# A nanobody against the UPF0102 protein AUJ55_10695

Let's begin with a tryptophan. It sat at the end of a helix in our target, the UPF0102 protein AUJ55_10695 from Pseudomonadota, and offered its broad ring to the binder, a nanobody of 113 residues. Every structure and every verdict on binding here was computed, and none was measured.

The target's sequence: MGLLSHLRGRRGEDQVAQHCQTLGWTILGRNLRGRRGEIDLLALDGEIVVSVEVRLRGTLDQALESLTPTKVRRWIQTTEEMQARFSELWDRSIRLDLLILDRHGRLEHLRNVVQNDPSHPF

The starting nanobody: DVQLQASGGGSVQAGGSLRLSCVASQNISSSVKMGWYRQVPGSQRERVALIWGGLTNYAGSVEGRFTISRDNAKNSIYLQMNNLKPEDSAVYYCRAIRFGSYWGQGTQVTVSS

Numbering runs sequentially along each chain, with no antibody scheme. That tryptophan was the target's Trp90, and the binder's CDR2 gathered around it. CDR1 lay by the target's tail, and CDR3 reached a patch around the target's Ile76 and Ile94. Each design made substitutions in the binder and was compared with the baseline, the best design up to that point.

## Across the binding loops

Upon changing Thr56 to Ser, Asn57 to Asp and Phe99 to Asp, the complex was predicted to form far less readily. The binder's Thr56 had grazed the target's Trp90, Asn57 had leaned on it, and Phe99 had nestled among the target's Ile76, Ile94, Gln115, Asn116 and Asp117. No reliable pose remained. A carboxylate beside isoleucines and another aspartate was a plausible culprit, though the substitutions could not be separated.

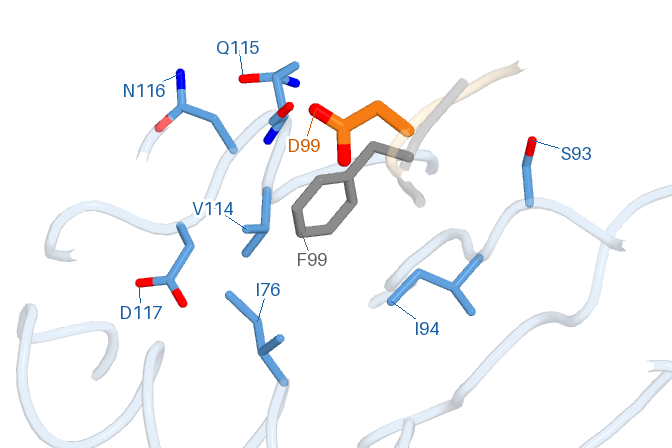
Phe99 to Asp is laid onto the earlier pose near the target's Ile76, Ile94 and Asp117, with the old side chain gray, the new one orange and target residues blue. Here and below, any dashes link polar atoms that lie close in one sampled model; the text goes by what most predictions agree on, which may be fewer bonds.

The computed call for Ile28 to Leu with Thr56 to Ile was a gain. In CDR1, Leu28 rested on the target's Phe122 as the isoleucine had, and Ile56 still only brushed Trp90. Elsewhere, the binder's framework Arg47 gained a salt bridge to the target's Asp91, while its Ala96 left Phe122. The new ion pair may have helped, but neither substitution could take the credit alone. This became the baseline.

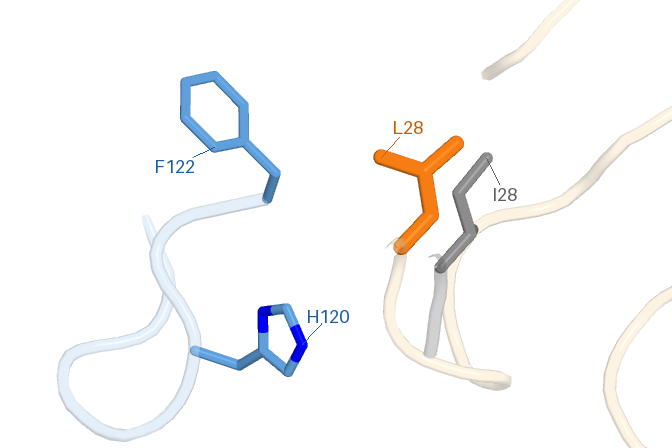
Ile28 to Leu is shown beside the target's His120 and Phe122.

## The helix face and the tail

Predicted binding after Trp52 to Ile was far worse than the baseline's. This CDR2 tryptophan had covered the target's Glu80, Gln83, Ala84 and Trp90, whereas isoleucine reached only Ala84 and Trp90. The binder's Ser31 and Lys33 picked up Glu80, but Lys33 lost its hydrogen bonds to the target's backbone, and Ser29 left the target's His120. Apparently, a small greasy group could not stand in for a ring spanning several helical turns.

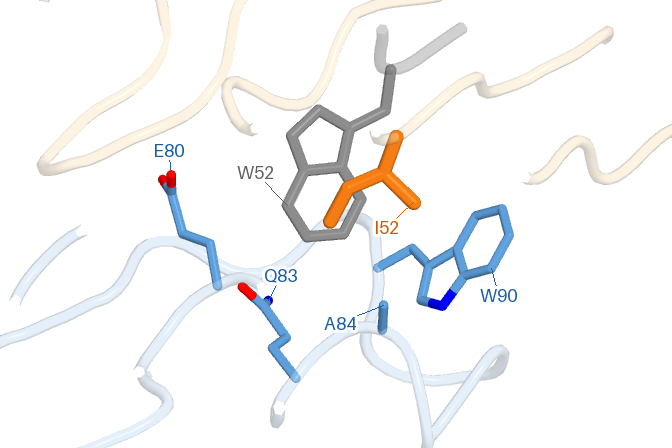
Trp52 to Ile is shown with the target's Glu80, Gln83, Ala84 and Trp90.

With Trp52 to Leu and Ser101 to Gly introduced, the modelled affinity fell sharply. No convincing complex emerged. The binder's Ser101, in CDR3, had hardly touched the target's Ser93, so I would suspect the missing ring first, although glycine could also have loosened the loop.

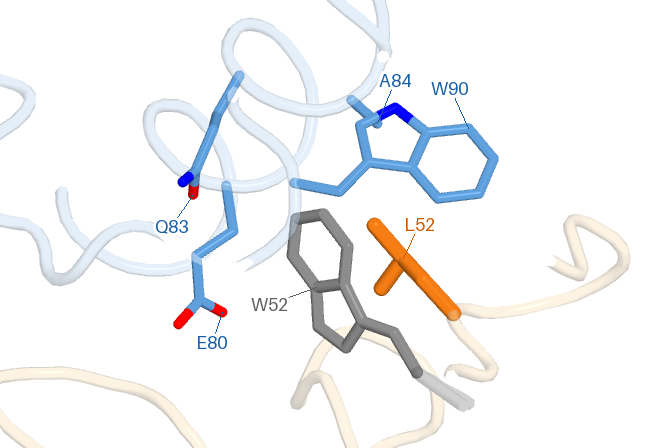
Trp52 to Leu is shown against the target's Glu80, Gln83, Ala84 and Trp90.

Now a note on Gln26 to Trp with Arg95 to Asn: predicted binding went down a long way. The binder's Gln26 had lain against the target's Phe122, and Arg95 had donated a hydrogen bond to the backbone of Asp91. The variant could not be placed with confidence. Tryptophan may have crowded the tail, or asparagine may have unsettled the base of CDR3.

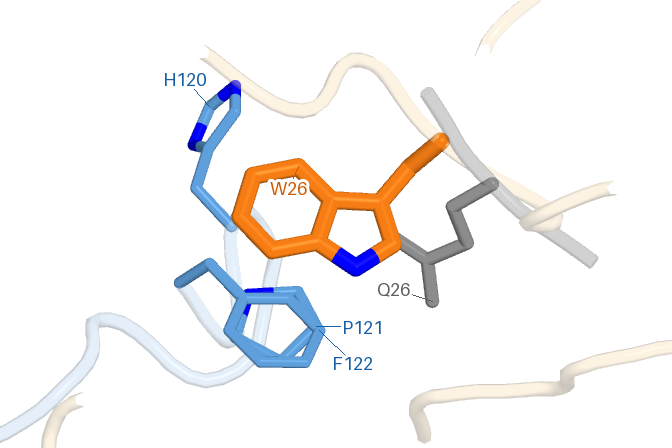
Gln26 to Trp is shown near the target's His120, Pro121 and Phe122.

Upon changing Trp52 to Asp alone, the complex was expected to form much less readily. The contacts along the helix gave way to an uncertain pose. Aspartate removed the broad surface and brought a negative charge near the target's Glu80. Since neutral isoleucine had also fared badly, lost coverage was the simpler explanation.

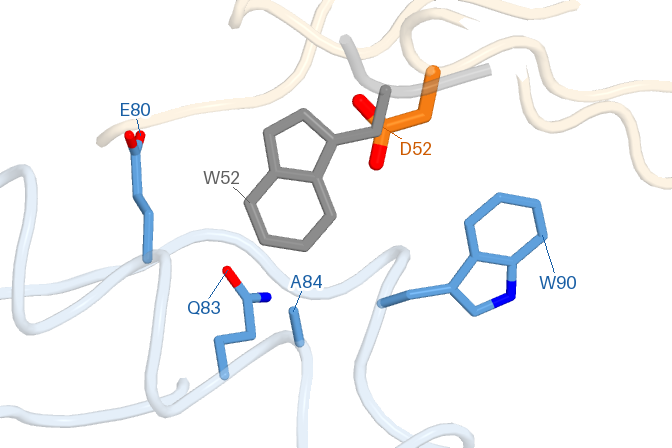
Trp52 to Asp is shown with the target's Glu80, Gln83, Ala84 and Trp90.

## CDR3 and the acidic pair

The predicted call for Arg98 to Asn was a large loss. This CDR3 arginine had formed salt bridges with the target's Glu80 and Asp117, while its backbone hydrogen-bonded to that of Ile94. With asparagine, no dependable pose was found. A short, neutral amide presumably lacked both the reach and the charge to tie the target's helix to its tail.

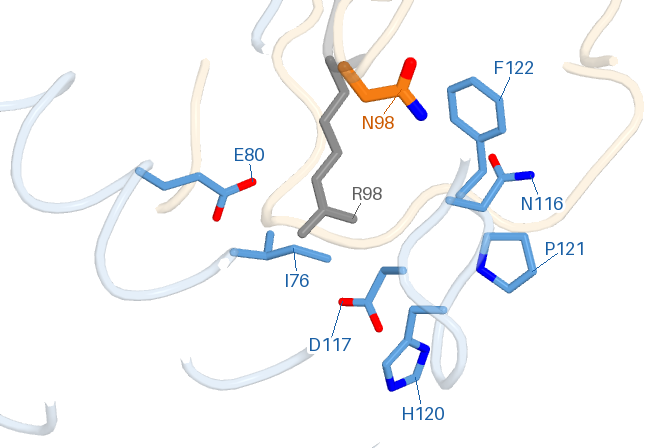
Arg98 to Asn is shown among the target's Ile76, Glu80, Asp117 and Phe122.

Modelled binding after Arg98 to Thr and Phe99 to Leu was far weaker than the baseline's. Again the pose was unresolved. Threonine could not supply the arginine's salt bridges, and leucine offered less surface to the target's Ile76, Ile94, Gln115 and Asn116. Losing the arginine might have been enough, so we learned little about leucine itself.

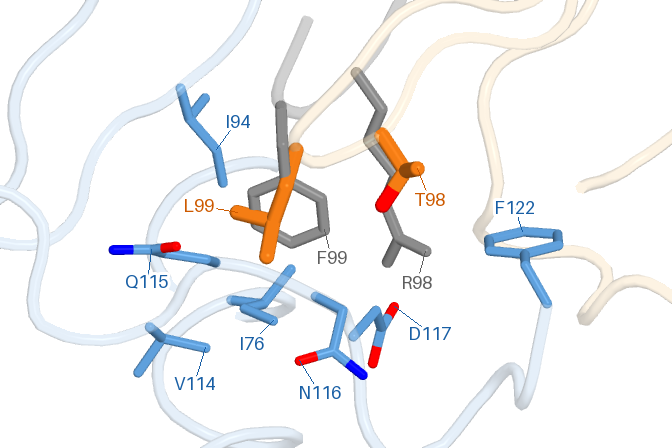
Arg98 to Thr and Phe99 to Leu are shown near the target's Ile76, Ile94, Gln115 and Asp117.

With Val32 to Met, Trp52 to Thr and Phe99 to Thr introduced, the predicted affinity dropped steeply. The binder's Val32 had only skimmed the target's Phe122, but the rings at 52 and 99 had covered the helix and the isoleucine patch. Shrinking both probably removed too much nonpolar surface, and no credible pose was left to show what methionine did.

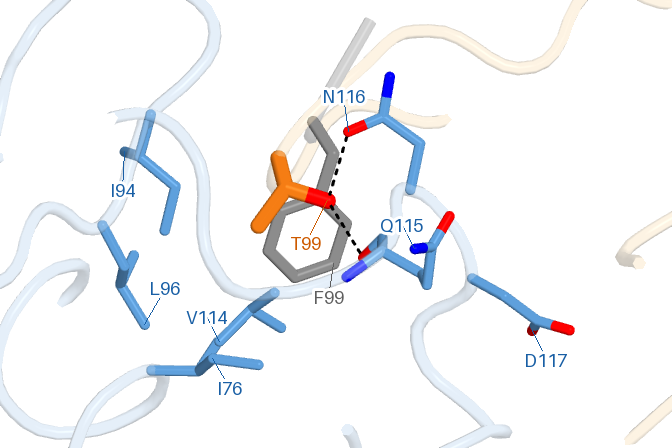
Phe99 to Thr is shown with the target's Ile76, Ile94, Leu96 and Gln115.

## CDR1 beside the terminal phenylalanine

Next, a note on Val32 to Pro: computed binding went far down. The valine's faint contact with the target's Phe122 hardly explained why the model no longer settled on a pose. Proline restricts the backbone and lacks an amide hydrogen, so it may have distorted CDR1 right beside the binder's Lys33.

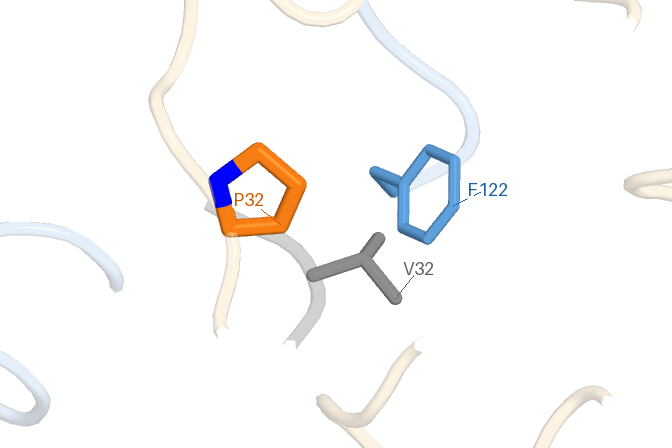
Val32 to Pro is shown beside the target's Phe122.

Upon changing Ser29 to Ala and Val32 to Leu, the complex was predicted to form less readily. Like the serine, Ala29 touched the target's His120 and made a backbone hydrogen bond to Phe122. Leu32 actually sat more firmly on Phe122 than valine had, yet the salt bridge from the binder's Arg47 to Asp91 disappeared. A local improvement may have come at a cost elsewhere.

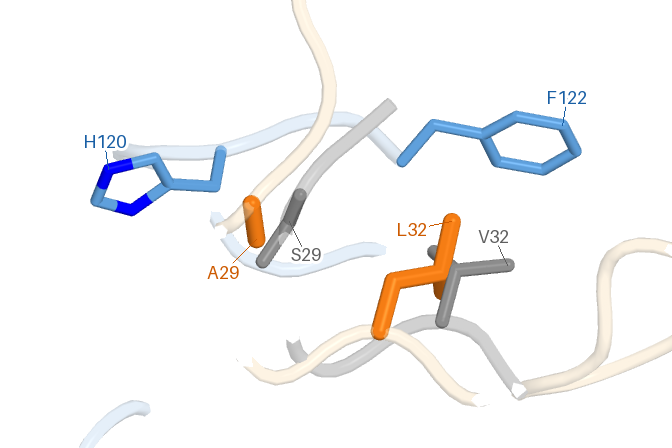
Ser29 to Ala and Val32 to Leu are shown with the target's His120 and Phe122.

## The rim of the interface

The modelled call for Ser30 to Leu with Gly100 to Ala was a gain. The binder's position 30 made no lasting contact before or after, and position 100 merely grazed the target's Ser93 either way. The contacts did not explain the result, although an effect on loop shape was possible. Both substitutions entered the baseline.

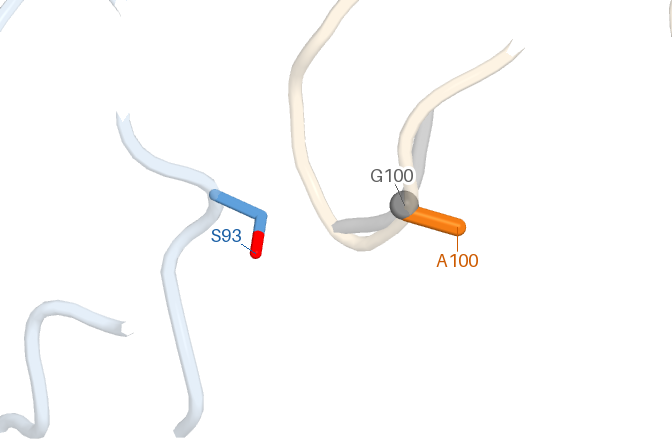
Gly100 to Ala is shown next to the target's Ser93.

Predicted binding after Gly54 to Asp was better than the baseline's. Neither residue at this CDR2 position held on to the target, but the binder's Phe99 regained a contact with the target's Asp117. Any benefit was probably indirect, perhaps through a steadier CDR2 turn. Asp54 was carried forward.

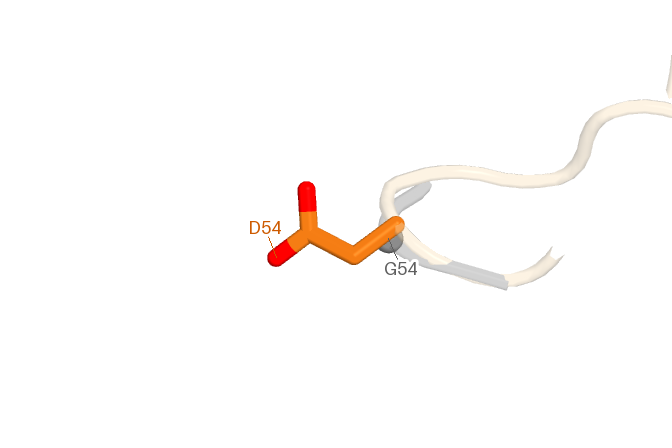
Gly54 to Asp is shown with no target residue close enough to draw.

With Leu28 to Val and Ile56 to Arg introduced, the expected affinity fell. The shorter valine scarcely reached the target's Phe122, and Arg56 stayed as marginal to Trp90 as isoleucine had been. The binder's Tyr102 picked up Phe122, while its Ile97 lost the target's Ser93. Looser packing at 28 was a reasonable guess, but the arginine could have contributed. The baseline stood.

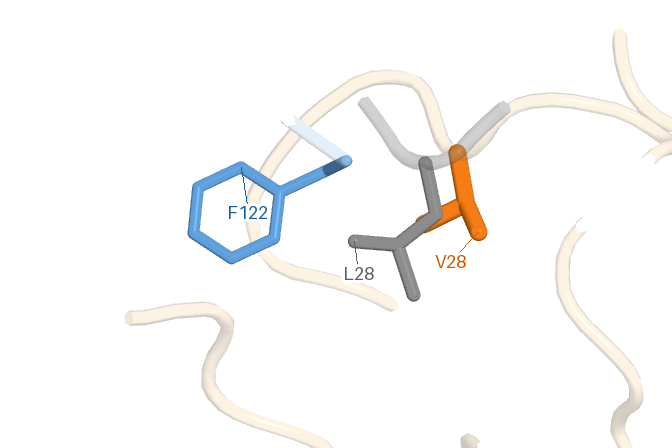
Leu28 to Val is shown beside the target's Phe122.

## Around the target's carboxylates

A note on Arg95 to Thr: predicted binding stayed about where it was. Threonine gave up the hydrogen bond to the backbone of the target's Asp91. The binder's Arg47 also let go of Asp91, and Phe99 of Asp117. Those contacts therefore seemed dispensable here, which cautions us against crediting the Arg47 bridge for earlier results. The baseline kept Arg95.

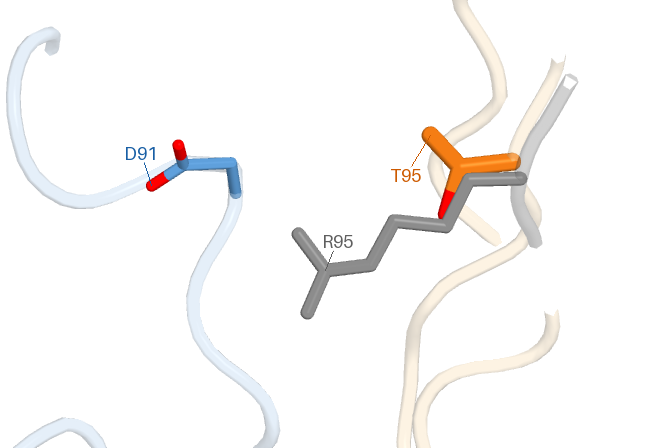
Arg95 to Thr is shown near the target's Asp91.

Upon changing Lys33 to Arg, Leu55 to Arg and Ala100 to Gly, the complex was predicted to form more readily. Arg33 kept the lysine's hydrogen bonds to the target's Gln83 and to the backbone of Trp90 and Arg92, still lay on Trp90, and added a salt bridge to Glu80. A guanidinium group can serve several partners at once, which may have suited this spot. Arg55 extended the leucine's packing from Trp90 to Ala84, the restored Gly100 still grazed Ser93, and the binder's Tyr37 settled against Asp91. The substitutions shared the credit, and all joined the baseline.

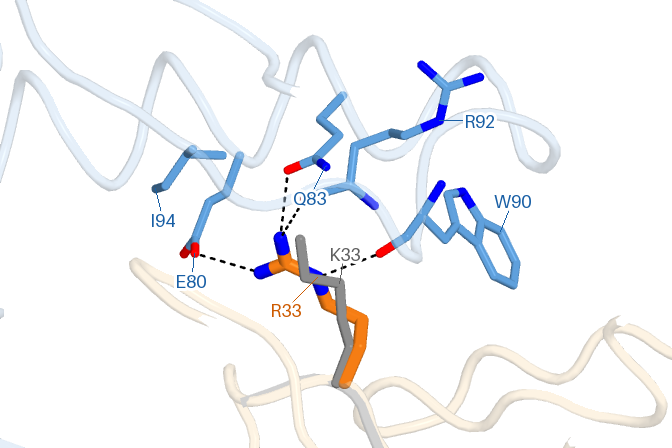
Lys33 to Arg is shown among the target's Glu80, Gln83, Trp90 and Arg92.

The computed call for Gln26 to Ser with Arg98 to Asn was a large loss. Ser26 fell out of contact with the target's Phe122. Asn98 kept the backbone hydrogen bond to Ile94 and touched Phe122, but the salt bridges to Glu80 and Asp117 were gone. The binder's Arg33 also lost Glu80, Tyr37 its packing on Asp91, and Ser29 its backbone bond to Phe122. Together with the earlier single substitution, this suggested that backbone pairing could not make up for the arginine's side chain.

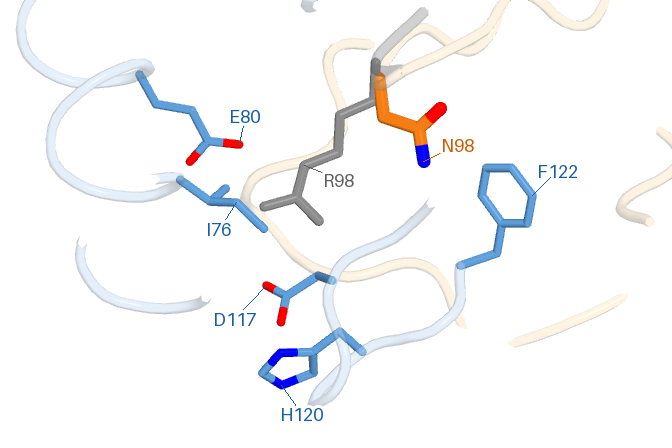
Arg98 to Asn is shown with the target's Glu80, Asp117, His120 and Phe122.

## What this target wanted

The best design carried Ile28 to Leu, Ser30 to Leu, Lys33 to Arg, Gly54 to Asp, Leu55 to Arg and Thr56 to Ile. It had a confidently modelled interface and was predicted to bind far better than the starting nanobody.

Its sequence: DVQLQASGGGSVQAGGSLRLSCVASQNLSLSVRMGWYRQVPGSQRERVALIWGDRINYAGSVEGRFTISRDNAKNSIYLQMNNLKPEDSAVYYCRAIRFGSYWGQGTQVTVSS

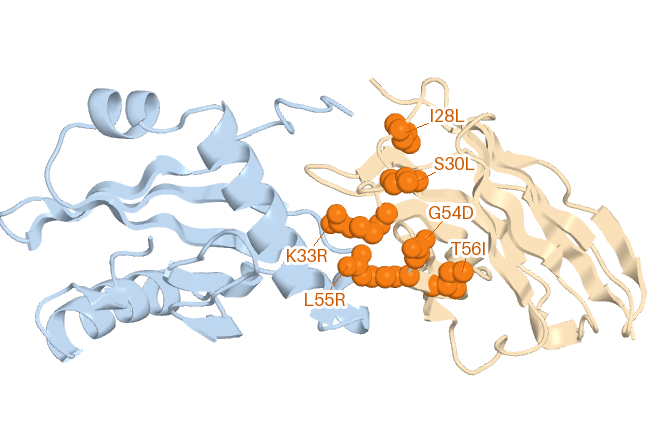
The final complex is shown with the target pale blue, the binder pale orange and the side chains that differ from the start as orange spheres.

So what should you take home? The predictions most clearly favored a broad aromatic ring at binder position 52, across the target's helix and Trp90, and a long positive side chain at 98, between Glu80 and Asp117. They also favored keeping Phe99 on the target's isoleucines, though it was never changed alone.

Around that core, the preferred designs had arginines at 33 and 55 near the target's Trp90, and Gln26 and Leu28 against its Phe122, each supported only by combined substitutions. Aspartate was favored at 54, away from the target, and position 95 tolerated threonine. The predictions argued against shrinking the side chain at 52, trading Arg98 for a short neutral residue, or putting proline at 32, and more tentatively against small polar residues at 99.